# Editing a minibinder against ribosomal protein L22 like 1

The site on ribosomal protein L22 like 1 poses a problem of mixed chemistry. Aromatic and aliphatic side chains lie among aspartates and asparagines, mostly on loops, so a binder must cover greasy surface without stranding polar groups away from water.

Target sequence: QKDRKSKKSTWKFCLDLTHPVEDGIFDSGNFEQFLKEKVKVNGKTGNLGNTVHIERLKNKITVTSEKQFSKRYLKYLTKKYLKKNNLRDWLRVVASDKETYELRYFQISQ

Starting binder, 67 residues: SEFEREIDEIERELDEVDGPGQEARLEELKKRVMRLHNRMRREGASDRVFKKLNRLMLRVLEKLAQQ

Modelled complex:
Amino acid sequence: QKDRKSKKSTWKFCLDLTHPVEDGIFDSGNFEQFLKEKVKVNGKTGNLGNTVHIERLKNKITVTSEKQFSKRYLKYLTKKYLKKNNLRDWLRVVASDKETYELRYFQISQ
Amino acid sequence: SEFEREIDEIERELDEVDGPGQEARLEELKKRVMRLHNRMRREGASDRVFKKLNRLMLRVLEKLAQQ
Repeated sequence: QKDRKSKKSTWKFCLDLTHPVEDGIFDSGNFEQFLKEKVKVNGKTGNLGNTVHIERLKNKITVTSEKQFSKRYLKYLTKKYLKKNNLRDWLRVVASDKETYELRYFQISQ
Repeated sequence: SEFEREIDEIERELDEVDGPGQEARLEELKKRVMRLHNRMRREGASDRVFKKLNRLMLRVLEKLAQQ
């Protein structure tokens, strides 16, 4: 529906927040706003414009970018958010496939 | 602090949990820890108190995994 690119000049990644959101420990709306404020475009935060689109549906966030945007950068921002909210000791950011990260609890049982 | 007392209370209850068939009790303790974490984020708590709560949660998760 968009006049937007189906070509390789578009980068799309997903963050699956299902488990911690369903447990009531993670506020996906607050995290969405954090991402909107922290993602840099042309070296500036708060400058998403038509370049980066951040959409939250259910317990997943999709980031779509018209400029080069690495999956690793998304992981970095997610870890920063977890640390700010004192959740870094509970939750790991794990690649669940090529374009998706998932938040998982640390496993400590042996 | 008030948070520390609440953490100690949950920990004492956790210490009383042993043996099989305790999943429901442990799930309730997990929920209490999560609610306390939410309050601590909202009201503000020191890094030390968060570290203490996080260690408690890891103990709860360990016991749940043994069920």

Nothing here is measured in a laboratory: structures and outcomes alike are computed predictions.

The binder faces the site with helices 2 and 3. Each step edits the current lead, meaning the best design so far.

Step 1. Binder asparagine 38 goes to tryptophan and phenylalanine 50 to histidine. Asn38 hydrogen-bonds to the backbone of target Gly24, and Phe50 rests against target Asn86. The predicted outcome is a loss of binding. No reliable bound arrangement emerges, neither edit can be blamed alone, and both are dropped.

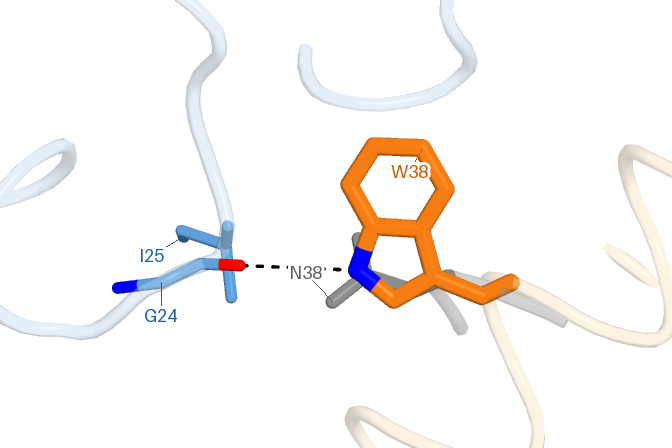
Asparagine 38 to tryptophan near target Gly24 and Ile25, with the old side chain gray, the new one orange and target residues blue. Here and below, any dashes link polar atoms that lie close in one sampled model; a bond that most other predictions lack is treated as absent in the text.

Step 2. Binder lysine 30, which grazes target Asp23, goes to tyrosine, and valine 33, which lies against target Trp90, to asparagine. Modelled binding is greatly diminished, and the current lead stands. The docking becomes uncertain; a polar amide may cover the tryptophan poorly, though Tyr30 could also contribute.

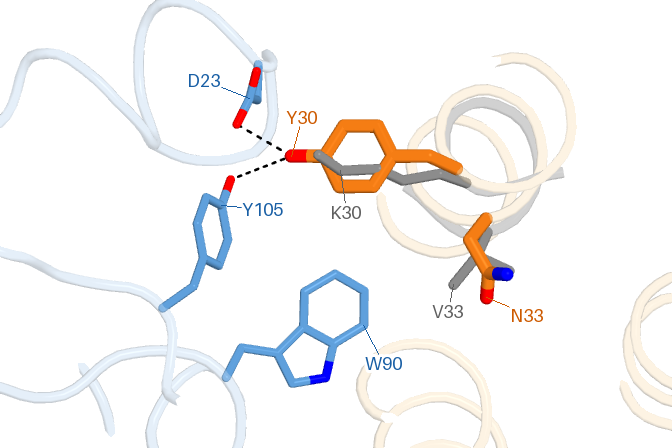
Lysine 30 to tyrosine and valine 33 to asparagine, with target Asp23, Trp90 and Tyr105.

Step 3. Binder leucine 61, which has no lasting target contact, goes to tryptophan. The variant is expected to bind better and becomes the current lead. Trp61 meets target Trp90 and Tyr105, suggesting that its broad ring reaches aromatic surface that leucine cannot.

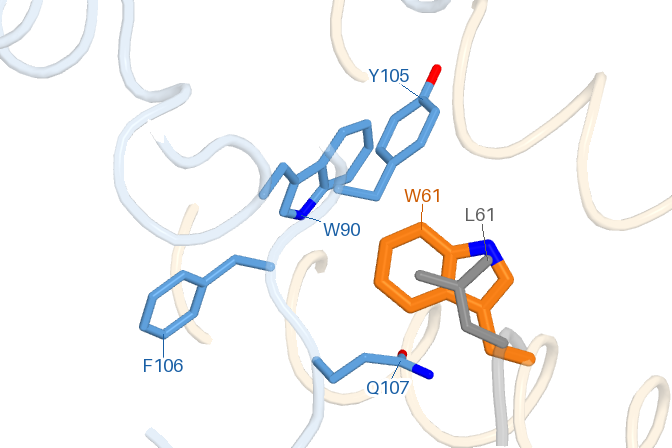
Leucine 61 to tryptophan, with target Trp90 and Tyr105.

Step 4. Binder methionine 34, touching target Asp23 and Ile25, goes to leucine, and leucine 53, without a regular partner, to isoleucine. The computed outcome is weaker binding, so neither stays. Leu34 keeps only Ile25, while Ile53 brushes target Trp90 and binder Leu58 gains target Ile108. Losing Asp23 may outweigh these additions, but the edits are not separated.

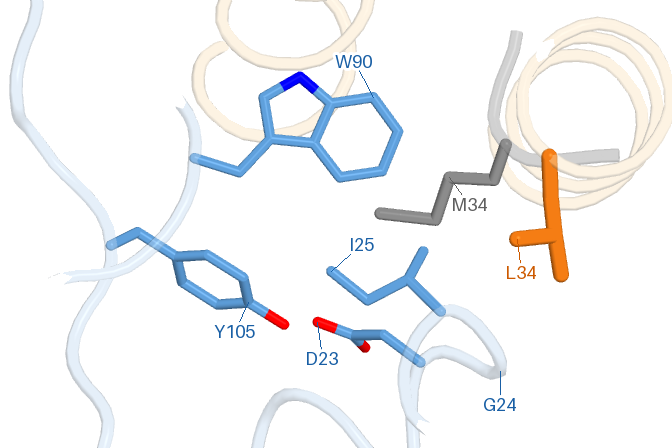
Methionine 34 to leucine, with target Asp23, Gly24 and Ile25.

Step 5. Binder asparagine 54 goes to aspartate. The asparagine contacts target Asp89 and Trp90, hydrogen-bonding to the latter. Predicted binding is enhanced, and the edit is kept. Asp54 retains the bond but sits near the like charge of Asp89. A carboxylate may accept that bond more strongly, yet the contacts alone do not explain the gain.

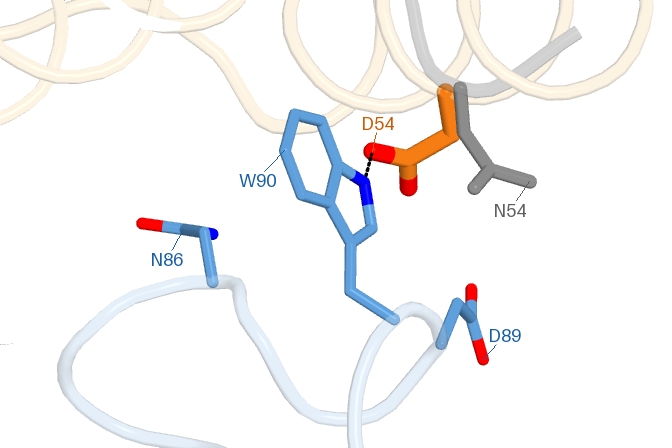
Asparagine 54 to aspartate, with target Asn86, Asp89 and Trp90.

Step 6. Binder phenylalanine 50, against target Asn86, goes to glutamine, and methionine 57, against target Trp90, to isoleucine. The variant is predicted to be far less able to bind and is discarded. It cannot be placed with confidence. Losing either the flat ring or the flexible methionine could spoil the fit.

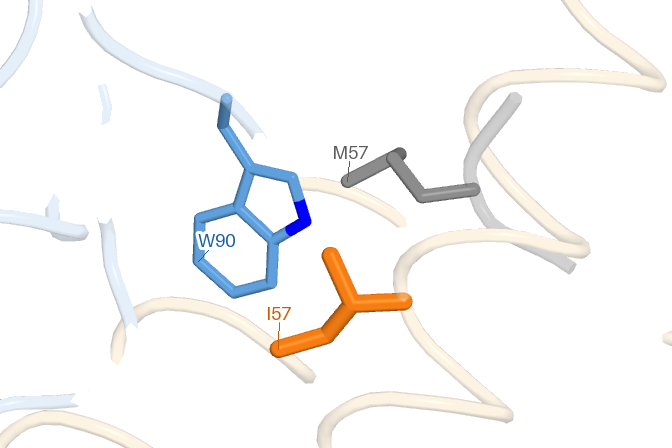
Methionine 57 to isoleucine, with target Trp90.

Step 7. Binder histidine 37 goes to tyrosine. The histidine nestles among target Ile25, Asn86, Leu87 and Trp90 and hydrogen-bonds to the Asn86 backbone. The outcome is a large loss of predicted binding, so His37 stays. The modelled complex is unreliable, but tyrosine is probably too long to fit and make the same bond.

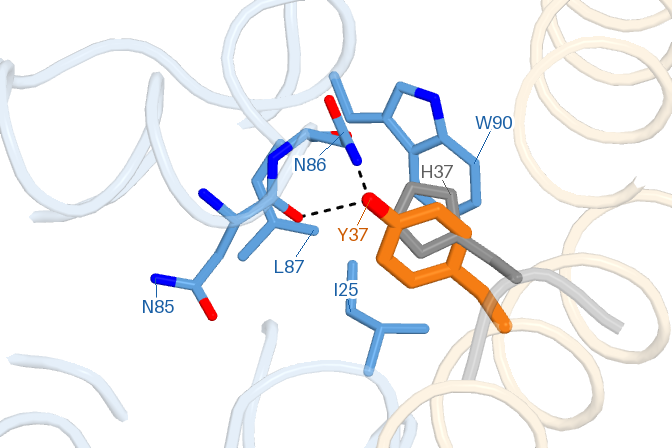
Histidine 37 to tyrosine, with target Ile25, Asn86, Leu87 and Trp90.

Step 8. Binder arginine 41, lying against target Asn85, goes to leucine. Computed binding is sharply diminished, and the edit is dropped. No dependable contacts can be read; a shorter, nonpolar side chain plausibly suits this polar patch poorly.

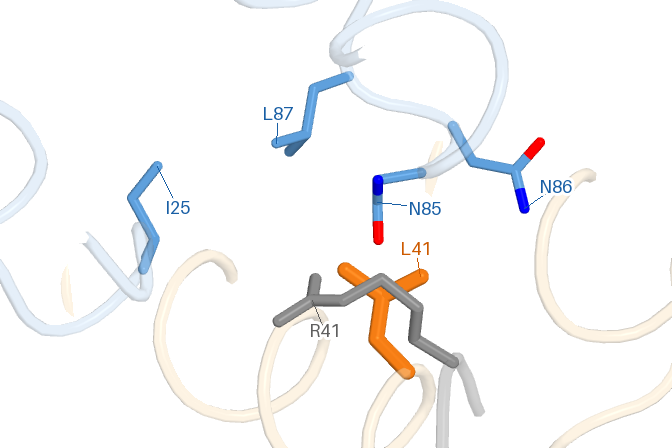
Arginine 41 to leucine, with target Ile25, Asn85 and Asn86.

Step 9. Binder aspartate 54 goes to leucine and leucine 58 to alanine. Asp54 hydrogen-bonds to target Trp90 near Asp89, and Leu58 touches target Gln107. The variant is expected to bind far less well and is set aside. Its placement is uncertain. Leucine cannot make the hydrogen bond and alanine offers less surface, so either edit may be responsible.

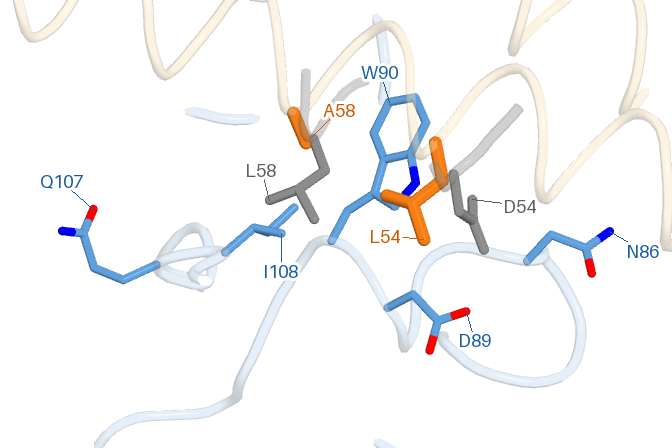
Aspartate 54 to leucine and leucine 58 to alanine, with target Asp89, Trp90, Gln107 and Ile108.

Step 10. Binder methionine 57, resting on target Trp90, goes to valine. The predicted outcome is a large loss of binding, and Met57 remains. No convincing complex forms. Valine, like isoleucine in step 6, branches near the backbone and may lack the reach and flexibility to follow the ring.

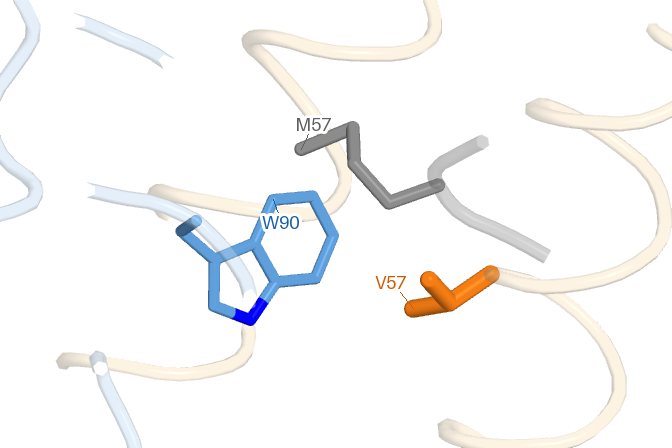
Methionine 57 to valine, with target Trp90.

Step 11. Binder arginine 41, against target Asn85, goes to alanine, and aspartate 54, hydrogen-bonded to target Trp90, to serine. Modelled binding is diminished, leaving the current lead unchanged. Ser54 keeps the bond and touches target Asp89, but Ala41 has no stable partner, and binder His37 loses its packing against target Ile25 and Asn86. A long residue at 41 may support its neighbor, though this pair cannot establish that.

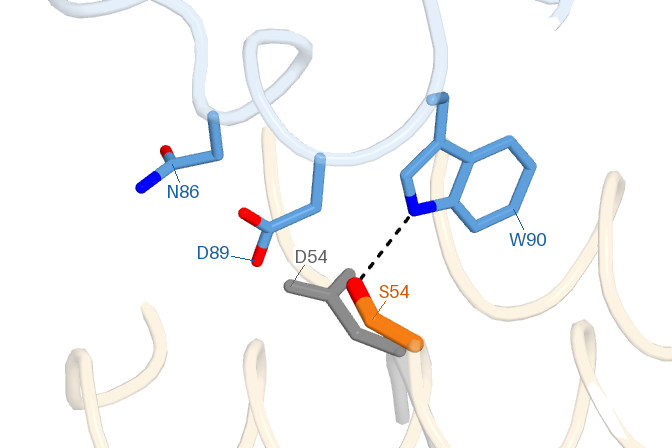
Aspartate 54 to serine, with target Asn86, Asp89 and Trp90.

Step 12. Binder tryptophan 61, now touching target Trp90, Tyr105 and Gln107, goes back to leucine. The variant is predicted to be much less able to bind, so Trp61 stays. The binder no longer docks convincingly, which supports the idea from step 3 that the large ring supplies useful reach.

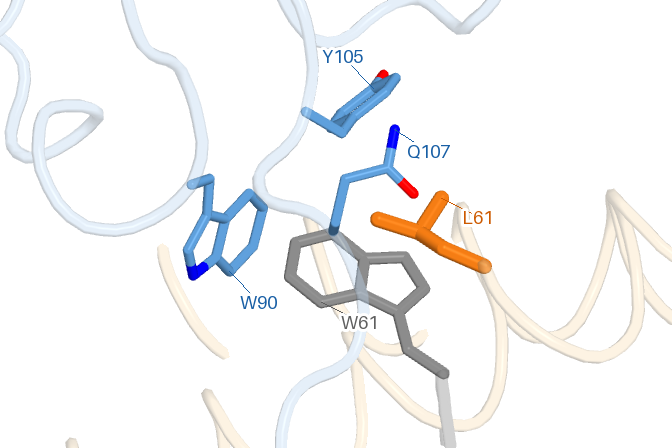
Tryptophan 61 to leucine, with target Trp90, Tyr105 and Gln107.

Step 13. Binder methionine 34, now contacting target Asp23, Ile25, Trp90 and Tyr105, goes to isoleucine. The computed outcome is a gain in binding, and the edit is carried forward. Ile34 trades Tyr105 for target Gly24, and binder Lys30 forms a salt bridge with Asp23. Leucine covers less of this loop in step 4, so shape seems to matter beyond hydrophobicity.

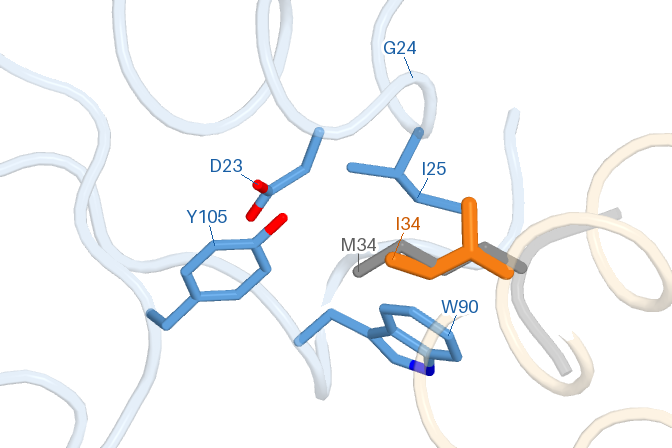
Methionine 34 to isoleucine, with target Asp23, Gly24, Ile25, Trp90 and Tyr105.

Step 14. Binder glutamate 62 goes to histidine and alanine 65 to valine; neither original residue consistently touches the target in the current lead. Predicted binding is greatly diminished, and both edits are dropped. His62 hydrogen-bonds to the backbone of target Ile108, while Val65 finds no partner. These contacts leave the loss unexplained.

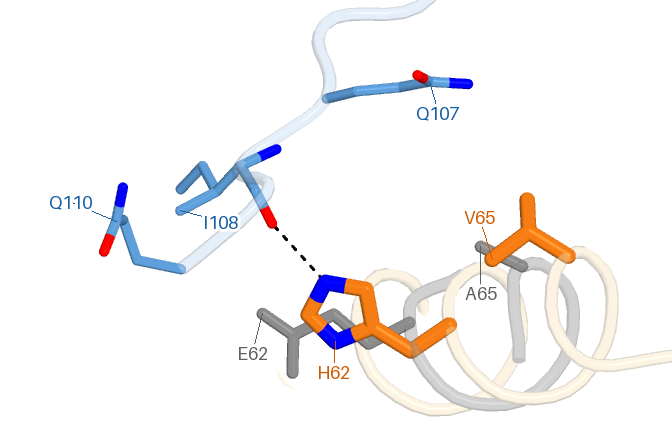
Glutamate 62 to histidine and alanine 65 to valine, with target Gln107, Ile108 and Gln110.

Step 15. Binder asparagine 38, hydrogen-bonded to the backbone of target Gly24, goes to histidine, and phenylalanine 50, against target Asn86, to tryptophan. The variant is expected to bind better and becomes the current lead. Both contacts survive, and His38 adds target Ile25. Binder Arg41, Leu53 and Leu58 gain target Asn86, Trp90 and Phe106, respectively. The pair appears to tighten the whole face, though the credit cannot be divided.

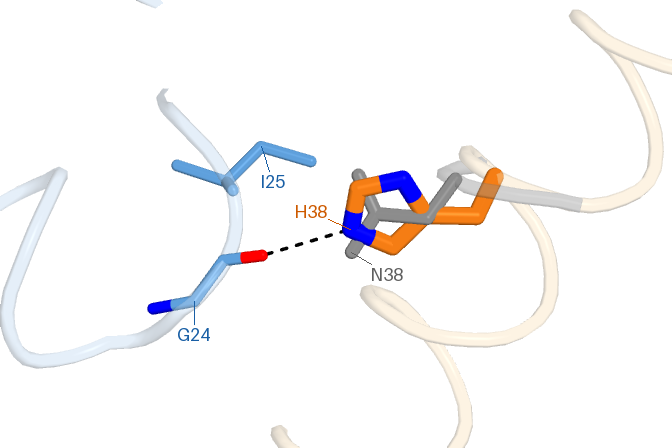
Asparagine 38 to histidine, with target Gly24 and Ile25.

Step 16. Binder histidine 38, which hydrogen-bonds to target Gly24 and leans on Ile25, goes to serine. The modelled outcome is a loss of binding, so His38 is retained. Ser38 only skims those residues, and binder Arg41 loses target Asn86. Serine is probably too short to bond to the loop backbone.

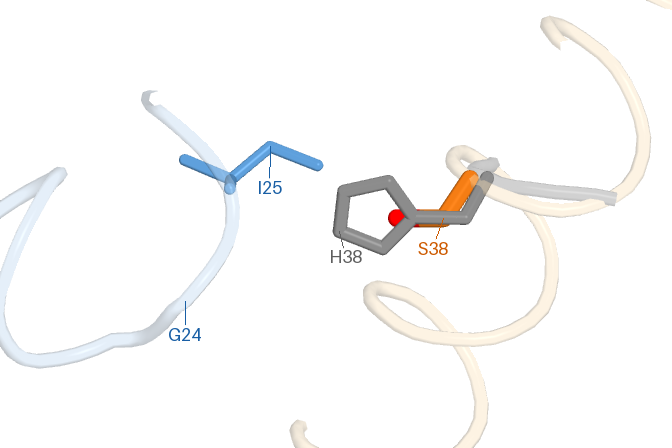
Histidine 38 to serine, with target Gly24 and Ile25.

Step 17. Binder leucine 58 goes to phenylalanine and glutamate 62 to lysine. Both original residues now touch target Ile108, and Leu58 also meets target Phe106. Computed binding is diminished, and the current lead stands. Phe58 keeps only Phe106, and Lys62 makes no lasting contact. Uncovering Ile108 is a likely cost, to which either edit could contribute.

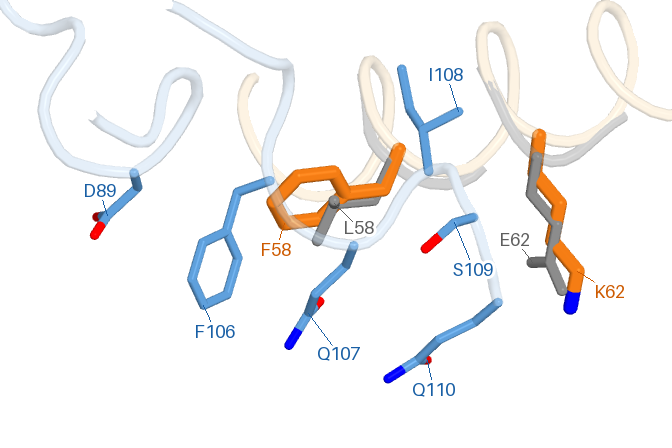
Leucine 58 to phenylalanine and glutamate 62 to lysine, with target Phe106, Gln107 and Ile108.

Step 18. Binder arginine 41 goes to lysine and aspartate 54 to threonine. Arg41 touches target Asn85 and Asn86, hydrogen-bonding to the former; Asp54 lies against target Asp89 and hydrogen-bonds to Trp90. The variant is predicted to bind better, and both edits are kept. Both bonds persist, and Thr54 fits against Asp89 and Trp90, although Lys41 lacks the Asn86 contact and binder Trp61 leaves Trp90. Relief of charge repulsion may help, but neither edit is tested alone.

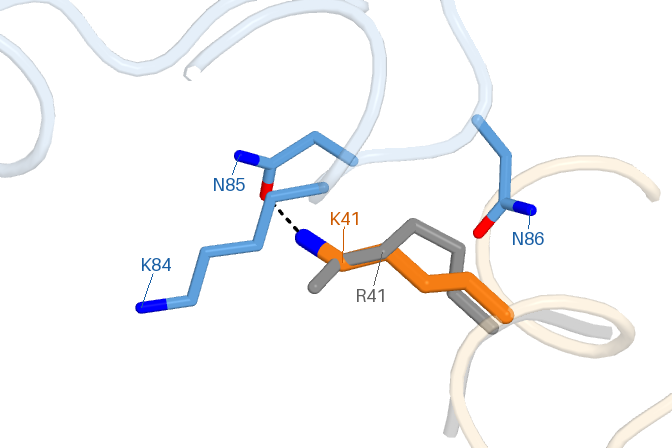
Arginine 41 to lysine, with target Lys84, Asn85 and Asn86.

The design from step 18 is the best overall, with a confidently modelled interface and far better predicted binding than the start. It carries Ile34, His38, Lys41, Trp50, Thr54 and Trp61.

Final sequence: SEFEREIDEIERELDEVDGPGQEARLEELKKRVIRLHHRMKREGASDRVWKKLTRLMLRVWEKLAQQ

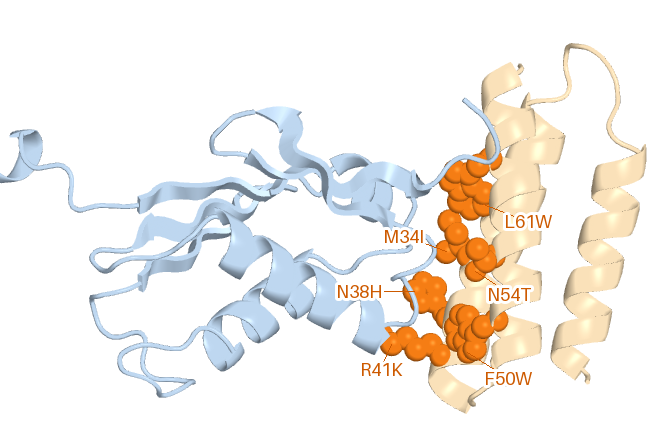
The final complex, with the target pale blue, the binder pale orange and side chains that differ from the start as orange spheres.

The predictions favor a binder that surrounds target Trp90 with nonpolar Val33, Leu53 and a flexible Met57, plus a compact hydrogen-bonding residue at 54. Binder His37 links that patch to target Ile25 and the Asn86 backbone. Along the target loop from Asp23 to Ile25, they favor isoleucine at 34, a salt-bridging lysine at 30 and a residue such as histidine at 38 that reaches the backbone. Target Asn85 appears to suit a long, positively charged residue at binder position 41, Asn86 a large aromatic at 50, and Tyr105 a tryptophan at 61, while binder Leu58 and Glu62 cover target Ile108.

In the binder, the predictions disfavor tyrosine at 37, serine at 38, leucine at 41 or 61, and valine at 57. Paired edits also caution, less conclusively, against polar replacements at 33 or 50, leucine at 34 or 54, and changes at 58 or 62.